The target is a toxin from Alphaproteobacteria, with the sequence: MKQLRISPAALADLDRIWDYTAANWGDDQAERYLRKIQKACDDISTRRNSGSSAEHVRAGYRKMPVGSHLLFFRLADDGVTELMRILHQSMDVPAHLPKPE

The starting binder is a nanobody, numbered sequentially along its chain: EVQLLESGGGEVQPGGSLRLSCAASGFSISVRRLSWYRQAPGKQREWVSEIVFLDYTHYAESVKGRFTISRDNAKNTLYLQMSSLRAEDTAVYYCAKQRYYGGTPVPTHWGQGTLVTVKP

Folding the sequences together gives this model.
């Protein structure tokens, strides 16, 4: 399996998604939803799915929908895919992406 | 009911190796944040290692390069492979279920622990 680098912000997003889903639909549903996200992350890390361009939001970024969320990721200079954020599809995305280097 | 059961501890010479196991029941370890802690005699319990979403792993500096955390989702079991063991690794080792995927670990459930003794 190819490695995926997960940013601290994306890990925090996972915590929020878990808490929200578990509070509304219970732990079993939260586990199933995170497994769906895990599958999507595996697809981008192995490049079975490259997502679509998110250049209009941030240069070099790509996006992929999963459930009610979007995965925002980029290909780092060392060839490793970096998961930057996992944001609800209705969020103001530019305000939540990491600042450019 | 959430339960965690550690095993695999024992006595070992310096430089030796051990593999600890943590059998989980009452929840799936898949996609969960799980960690190992240890408590040396007379000291506070300290974080050792964690495995999170997508089997991403992190380690305390004192064990980096010597310990490897992993899990087998089919057996619902967490592992800690320890190598190049030193006297300061002597401790009771605990696995813990965490609430957060990011930030400081917040353990919600603990096992009873397994003793690792590295002989002088």
């Amino acid at each position: 399996m190819k490695q995926l680098r997960i940013s601290p912000a994306a890990l925090a997003d996972l915590d929020r998604i878990w808490d929200y889903t578990a509070a509304n639909w219970g732990d079993d549903q939260a586990e199933r939803y995170l497994r769906k996200i895990q599958k999507a992350c595996d697809d981008i890390s192995t490049r079975r799915n490259s997502g679509s361009s998110a250049e209009h939001v941030r240069a070099g970024y790509r996006k992929m929908p999963v459930g009610s969320h979007l995965l925002f990721f980029r290909l780092a200079d060392d060839g490793v895919t970096e998961l930057m954020r996992i944001l609800h599809q209705s969020m103001d995305v530019p305000a939540h992406l990491p600042k450019p280097e | 009911e959430v339960q965690l059961l550690e095993s695999g501890g024992g006595e070992v010479q310096p430089g030796g190796s051990l593999r600890l196991s943590c059998a989980a029941s009452g929840f799936s370890i898949s996609v969960r944040r799980l960690s190992w802690y240890r408590q040396a005699p007379g000291k506070q319990r300290e974080w050792v290692s964690e495995i999170v979403f997508l089997d991403y792993t992190h380690y305390a500096e004192s064990v980096k390069g010597r310990f490897t955390i992993s899990r087998d989702n089919a057996k619902n079991t967490l592992y800690l492979q320890m190598s190049s063991l030193r006297a300061e690794d002597t401790a009771v080792y605990y696995c813990a279920k965490q609430r957060y995927y990011g930030g400081t670990p917040v353990p919600t459930h603990w096992g009873q622990g397994t003793l690792v003794t590295v002989k002088p």

All structures and binding outcomes described here are computational predictions, and none has been measured.

The first mutant carries Phe53→Lys in the binder's CDR2, where the phenylalanine rests against target Leu14, Leu34, Ile37, Gln38 and Cys41. It ranks worse than the starting design, which remains the current lead. No reliable binding pose emerges, probably because a charged amine is costly to bury in this largely hydrophobic patch.

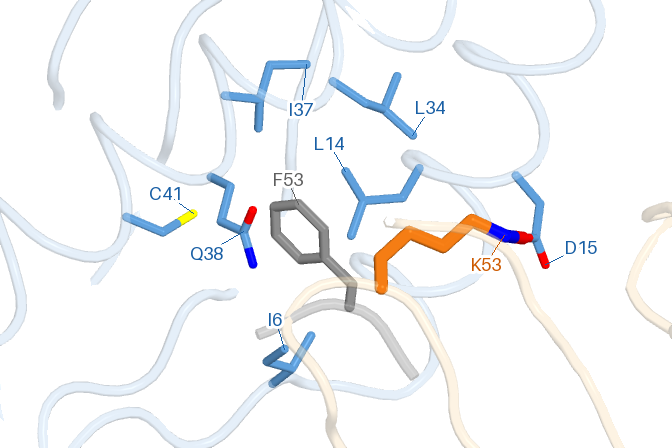
Phe53→Lys, with the old side chain in gray, the new one in orange and target residues, including Leu14, Leu34 and Ile37, in blue. These views use one predicted model apiece and draw its polar contacts as dashes; the discussion ignores those that don't recur across predictions.

Leu54→Ala shortens the neighboring CDR2 residue, which contacts target Ile6, Gln38 and Cys41. This mutant ranks better and becomes the current lead. Ala54 forms backbone hydrogen bonds with target Lys2 and Gln38, suggesting that a smaller side chain lets the loop's main chain approach more closely.

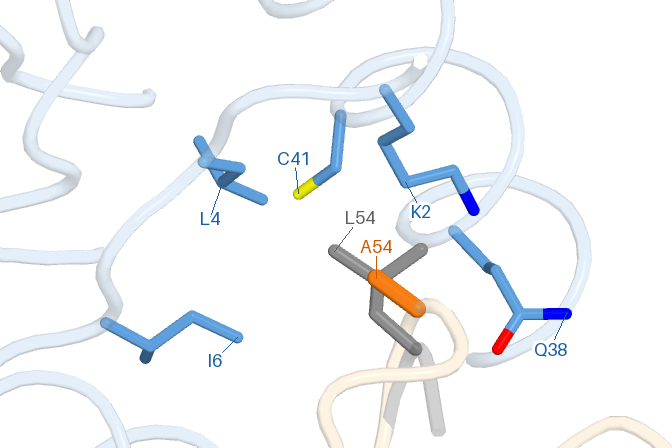
Leu54→Ala beside target Lys2, Ile6, Gln38 and Cys41.

In CDR1, Phe27→Leu replaces a ring that only grazes target Glu31. The result ranks worse, so Phe27 stays. Leucine makes no persistent target contact, and the binder shifts: its Arg32 gains a salt bridge to target Asp27, but its Tyr101 loses contact with target Leu14, Asp15 and Leu34. Phe27 may therefore act indirectly, by supporting the shape of the loops.

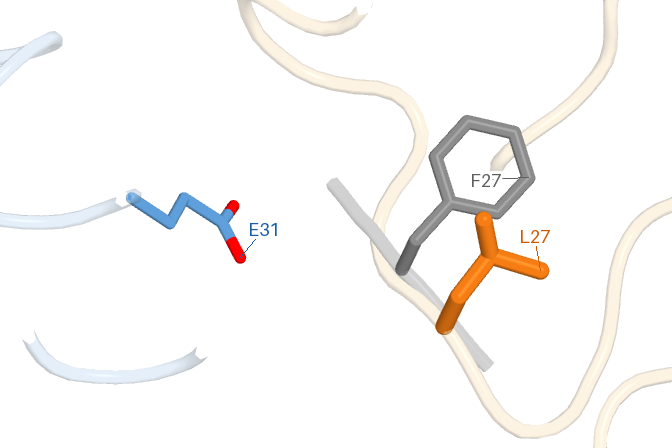
Phe27→Leu near target Glu31.

Arg32→Met alters a CDR1 side chain that lies against target Trp18. It ranks worse than the current lead. Methionine still touches Trp18, so contact alone seems insufficient. Arginine's positive charge may matter, possibly through a cation–π interaction with the indole ring.

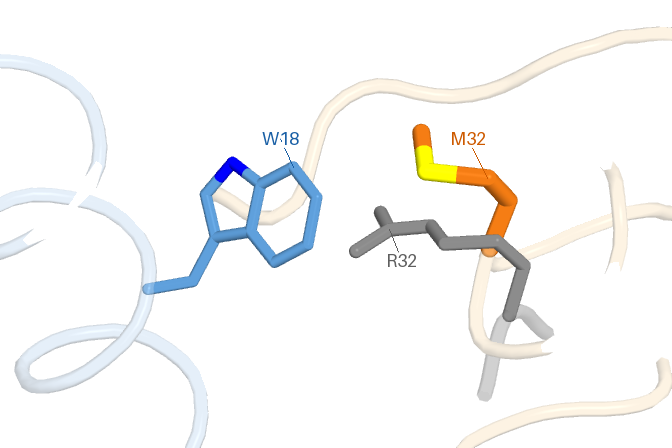
Arg32→Met alongside target Trp18.

The adjacent CDR1 mutation, Arg33→Ser, removes a long, charged side chain with no stable target contact. The mutant ranks better and is carried forward. Serine has no lasting contact either, but the pose changes. Binder Ser30 gains a hydrogen bond to target Glu31, while binder Val31 and Val52 meet target Trp18 and Leu11, respectively. Losses include the backbone hydrogen bond between binder Ala54 and target Gln38. Removing bulk or charge here plausibly lets the surrounding residues settle differently.

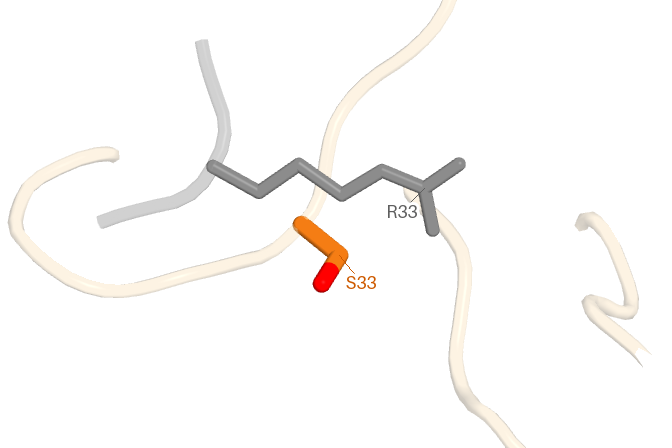
Arg33→Ser, with no target residue close enough to be drawn.

Ala54→Tyr places an aromatic ring where the CDR2 alanine now touches only target Gln38. Against the current lead, it ranks worse. Tyrosine reaches target Lys2, Leu4, Ile6, Cys41 and Asp42 and hydrogen-bonds to Asp42 and Ser45, while binder Val31 parts from target Trp18. The added bulk may disturb the fit by more than the new contacts repay.

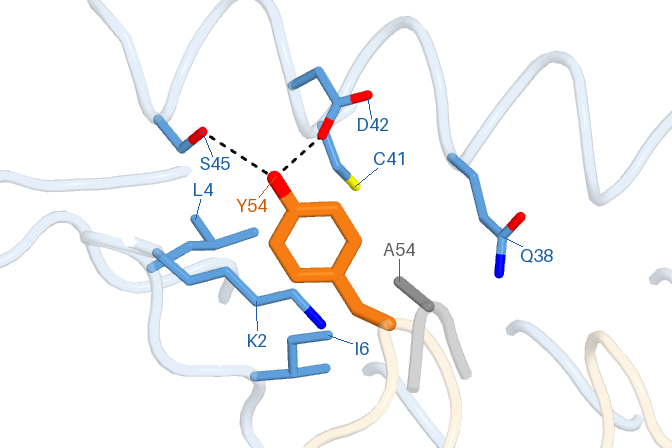
Ala54→Tyr among target Lys2, Leu4, Ile6, Gln38, Asp42 and Ser45.

With Arg32→Trp, an indole takes the place of the CDR1 arginine lying on target Trp18. This mutant ranks worse. The Trp18 contact persists, and binder Ser28 and Ser30 gain hydrogen bonds to target Glu31 and Gln38, respectively, although binder Ala54 loses its Gln38 contact. A large neutral ring apparently cannot stand in for the charged guanidinium group.

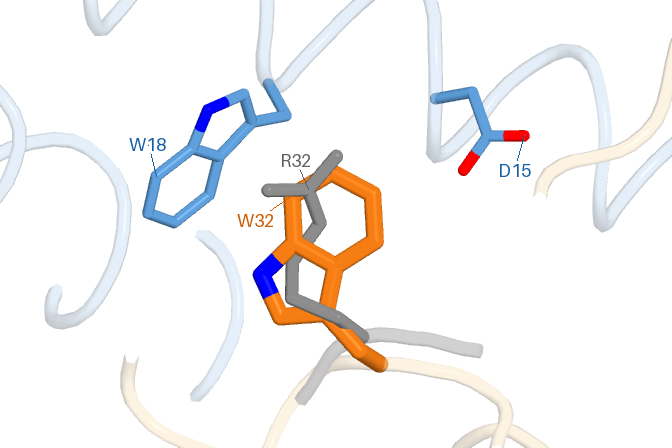
Arg32→Trp with target Asp15 and Trp18.

Phe53→Val shrinks the CDR2 residue that, in the current lead, spans target Ile6, Leu14, Leu34, Ile37 and Gln38. The valine mutant ranks worse. Only the Leu14 and Gln38 contacts survive at this position, though binder Tyr56 adds a hydrogen bond to target Ser45. Valine is hydrophobic but probably too short to fill the site.

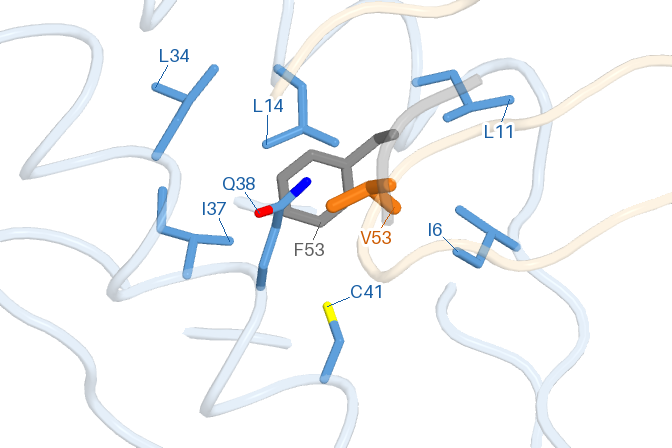
Phe53→Val facing target Ile6, Leu14, Leu34, Ile37 and Gln38.

Arg32→Val puts a short, branched residue at the CDR1 position that meets target Trp18. It ranks worse, and arginine is retained. Valine holds no consistent contact with the target, presumably lacking the reach as well as the charge of arginine.

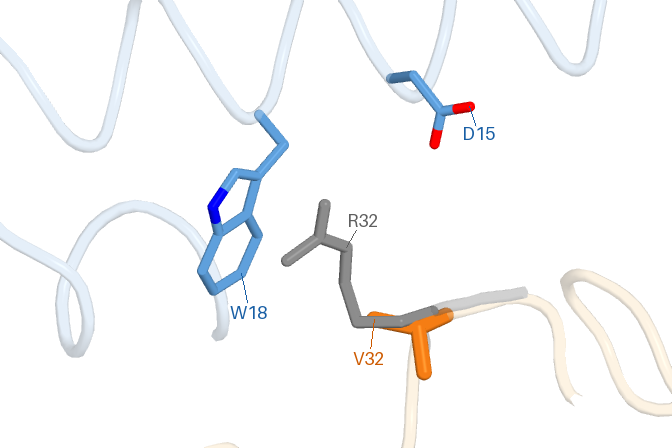
Arg32→Val near target Asp15 and Trp18.

Ala54→Arg exchanges the small CDR2 residue beside target Gln38 for a long, cationic one. The mutant ranks worse. Arginine forms a salt bridge with target Asp42, hydrogen-bonds to Ser45 and lies along Leu4, Ile6, Gln38 and Cys41. These contacts do not explain the result, but with leucine, tyrosine and arginine all trailing alanine, small size appears to suit this position.

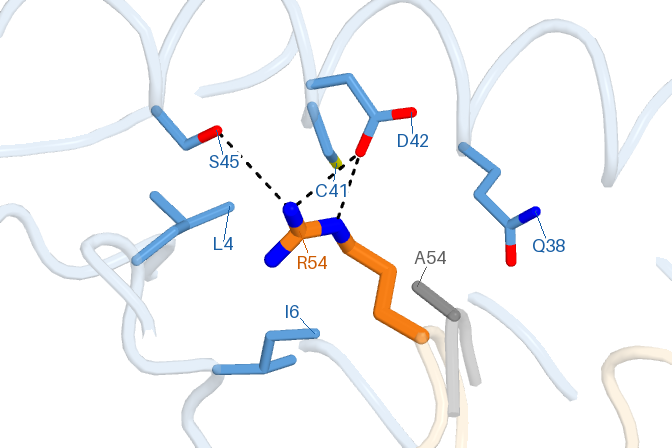
Ala54→Arg beside target Leu4, Ile6, Gln38, Cys41, Asp42 and Ser45.

Phe53→Leu substitutes an aliphatic side chain for the CDR2 ring that contacts target Ile6, Leu14, Leu34, Ile37 and Gln38. The ranking is essentially unchanged, and the current lead keeps phenylalanine. Leucine preserves the Leu14, Leu34 and Gln38 contacts. Among other changes, binder Asp55 gains a salt bridge to target Lys2, while binder Tyr100 loses target Pro8. Leucine seems large enough to cover the core of the patch, with gains elsewhere perhaps offsetting the losses.

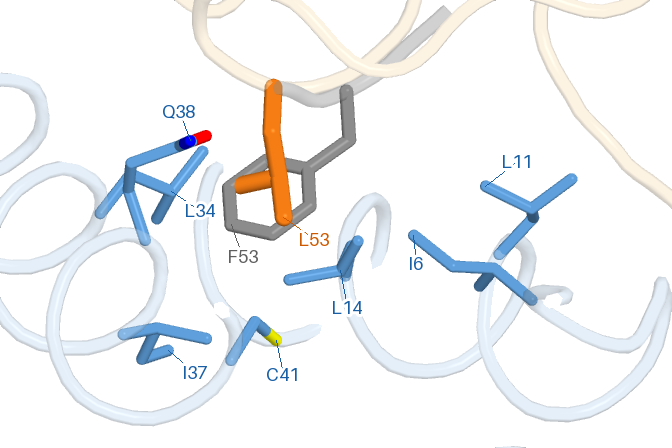
Phe53→Leu among target Ile6, Leu14, Leu34, Ile37 and Gln38.

In CDR3, Tyr100→Ser changes a residue that sits against target Pro8, Leu11 and Ala12 and makes a backbone hydrogen bond with Asp15. This mutant ranks far worse. Serine hydrogen-bonds to Asp15 but keeps none of the nonpolar contacts. The binder also moves, separating its Ser30, Val31 and Val52 from target Glu31, Trp18 and Leu11, respectively. The ring's broad contact with this helical surface is likely an anchor.

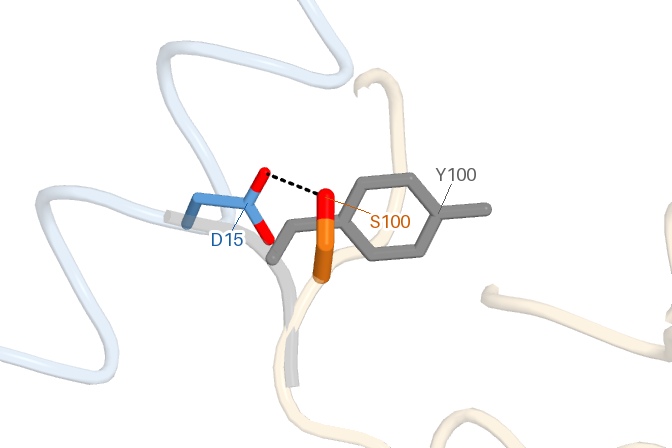
Tyr100→Ser near target Asp15, with the previous binder superposed on the mutant's pose.

Tyr100→Leu places a branched hydrocarbon at the same CDR3 site, where tyrosine covers target Pro8, Leu11 and Ala12. It too ranks far worse. Leucine retains target Leu11 and the backbone hydrogen bond to Asp15 but misses Pro8 and Ala12. Hydrophobicity alone thus appears inadequate without the length and breadth of tyrosine.

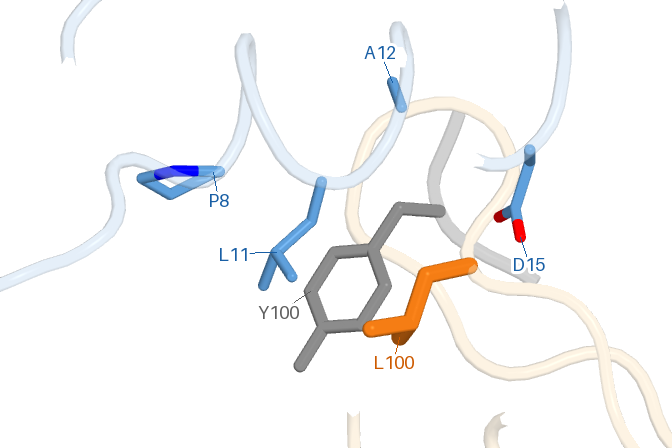
Tyr100→Leu with target Pro8, Leu11, Ala12 and Asp15.

Arg99→His affects the preceding CDR3 residue, which leans on target Asp15 and forms a salt bridge with Asp19. The mutant ranks about level with the current lead and is not carried forward. Histidine keeps the Asp15 contact without the salt bridge. That ion pair may contribute little, as is common when water competes for the charges.

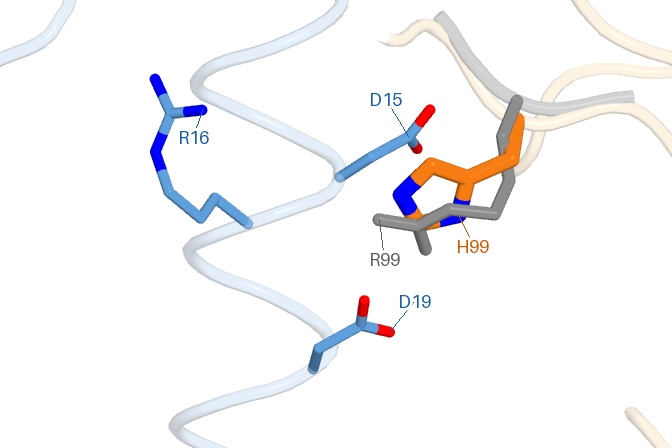
Arg99→His next to target Asp15, Arg16 and Asp19.

Tyr56→Val trims a CDR2 side chain that touches target Lys2, Leu4 and Ile6. It ranks better, making this mutant the current lead. Valine stays against the target's strand residues Leu4 and Ile6 but leaves Lys2. Binder Ser28 gains a hydrogen bond to target Glu31, and binder Ala54 loses contact with target Gln38. A compact hydrophobic residue may cover the strand adequately while easing the fit elsewhere.

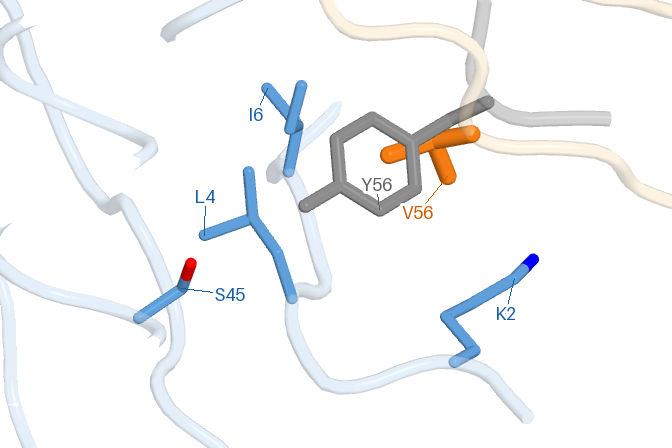
Tyr56→Val beside target Lys2, Leu4, Ile6 and Ser45.

Phe53→Arg introduces a guanidinium group where the CDR2 ring meets target Ile6, Leu14, Leu34, Ile37 and Gln38. Compared with the current lead, it ranks far worse. The binder can no longer be placed with confidence. As with lysine, the likely cause is a charge directed into a mostly nonpolar site.

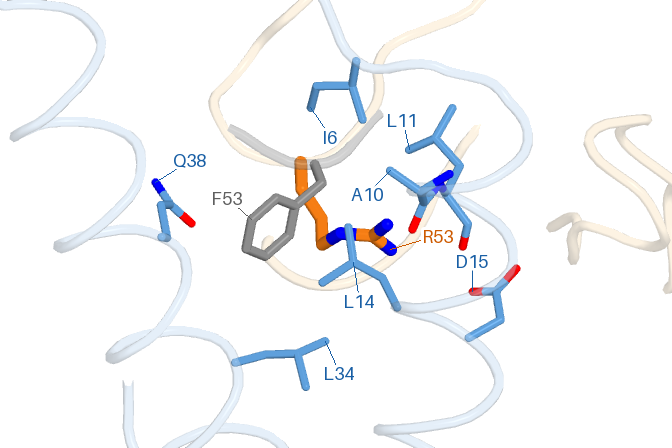
Phe53→Arg superposed on the earlier design's pose, with target Ile6, Leu11, Leu14, Leu34 and Gln38.

The best design of the series carries Arg33→Ser + Leu54→Ala + Tyr56→Val, ranks far better than the starting binder and has a confidently predicted interface. Its sequence is: EVQLLESGGGEVQPGGSLRLSCAASGFSISVRSLSWYRQAPGKQREWVSEIVFADVTHYAESVKGRFTISRDNAKNTLYLQMSSLRAEDTAVYYCAKQRYYGGTPVPTHWGQGTLVTVKP

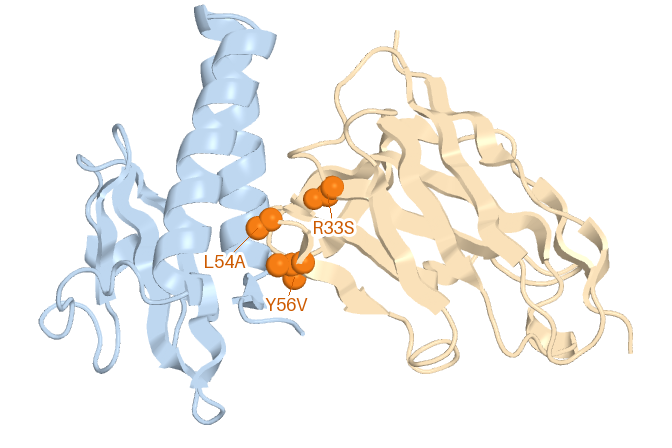
The final complex, with the target in pale blue, the binder in pale orange and the side chains of binder Ser33, Ala54 and Val56 as orange spheres.

Against this target, the predictions favor two large anchors on the binder. Position 53 needs a sizable hydrophobic residue, phenylalanine or leucine, for the patch around target Leu14 and Leu34. Position 100 favors tyrosine across target Pro8, Leu11 and Ala12. In CDR1, arginine is preferred at 32, against target Trp18, and phenylalanine at 27 despite its scant direct contact. Binder Ser28 and Ser30 supply hydrogen bonds to target Glu31, and binder Val31 and Val52 add nonpolar contacts, although none of these four is varied here. Binder position 99 accepts arginine or histidine.

Around the anchors, the predictions favor smaller binder residues: serine at 33, alanine at 54 and valine at 56, the last facing target Leu4 and Ile6. They disfavor a positive charge or a short side chain at 53, serine or leucine at 100, the neutral replacements tried at 32, and bulk at 54, even when that bulk brings extra hydrogen bonds or a salt bridge.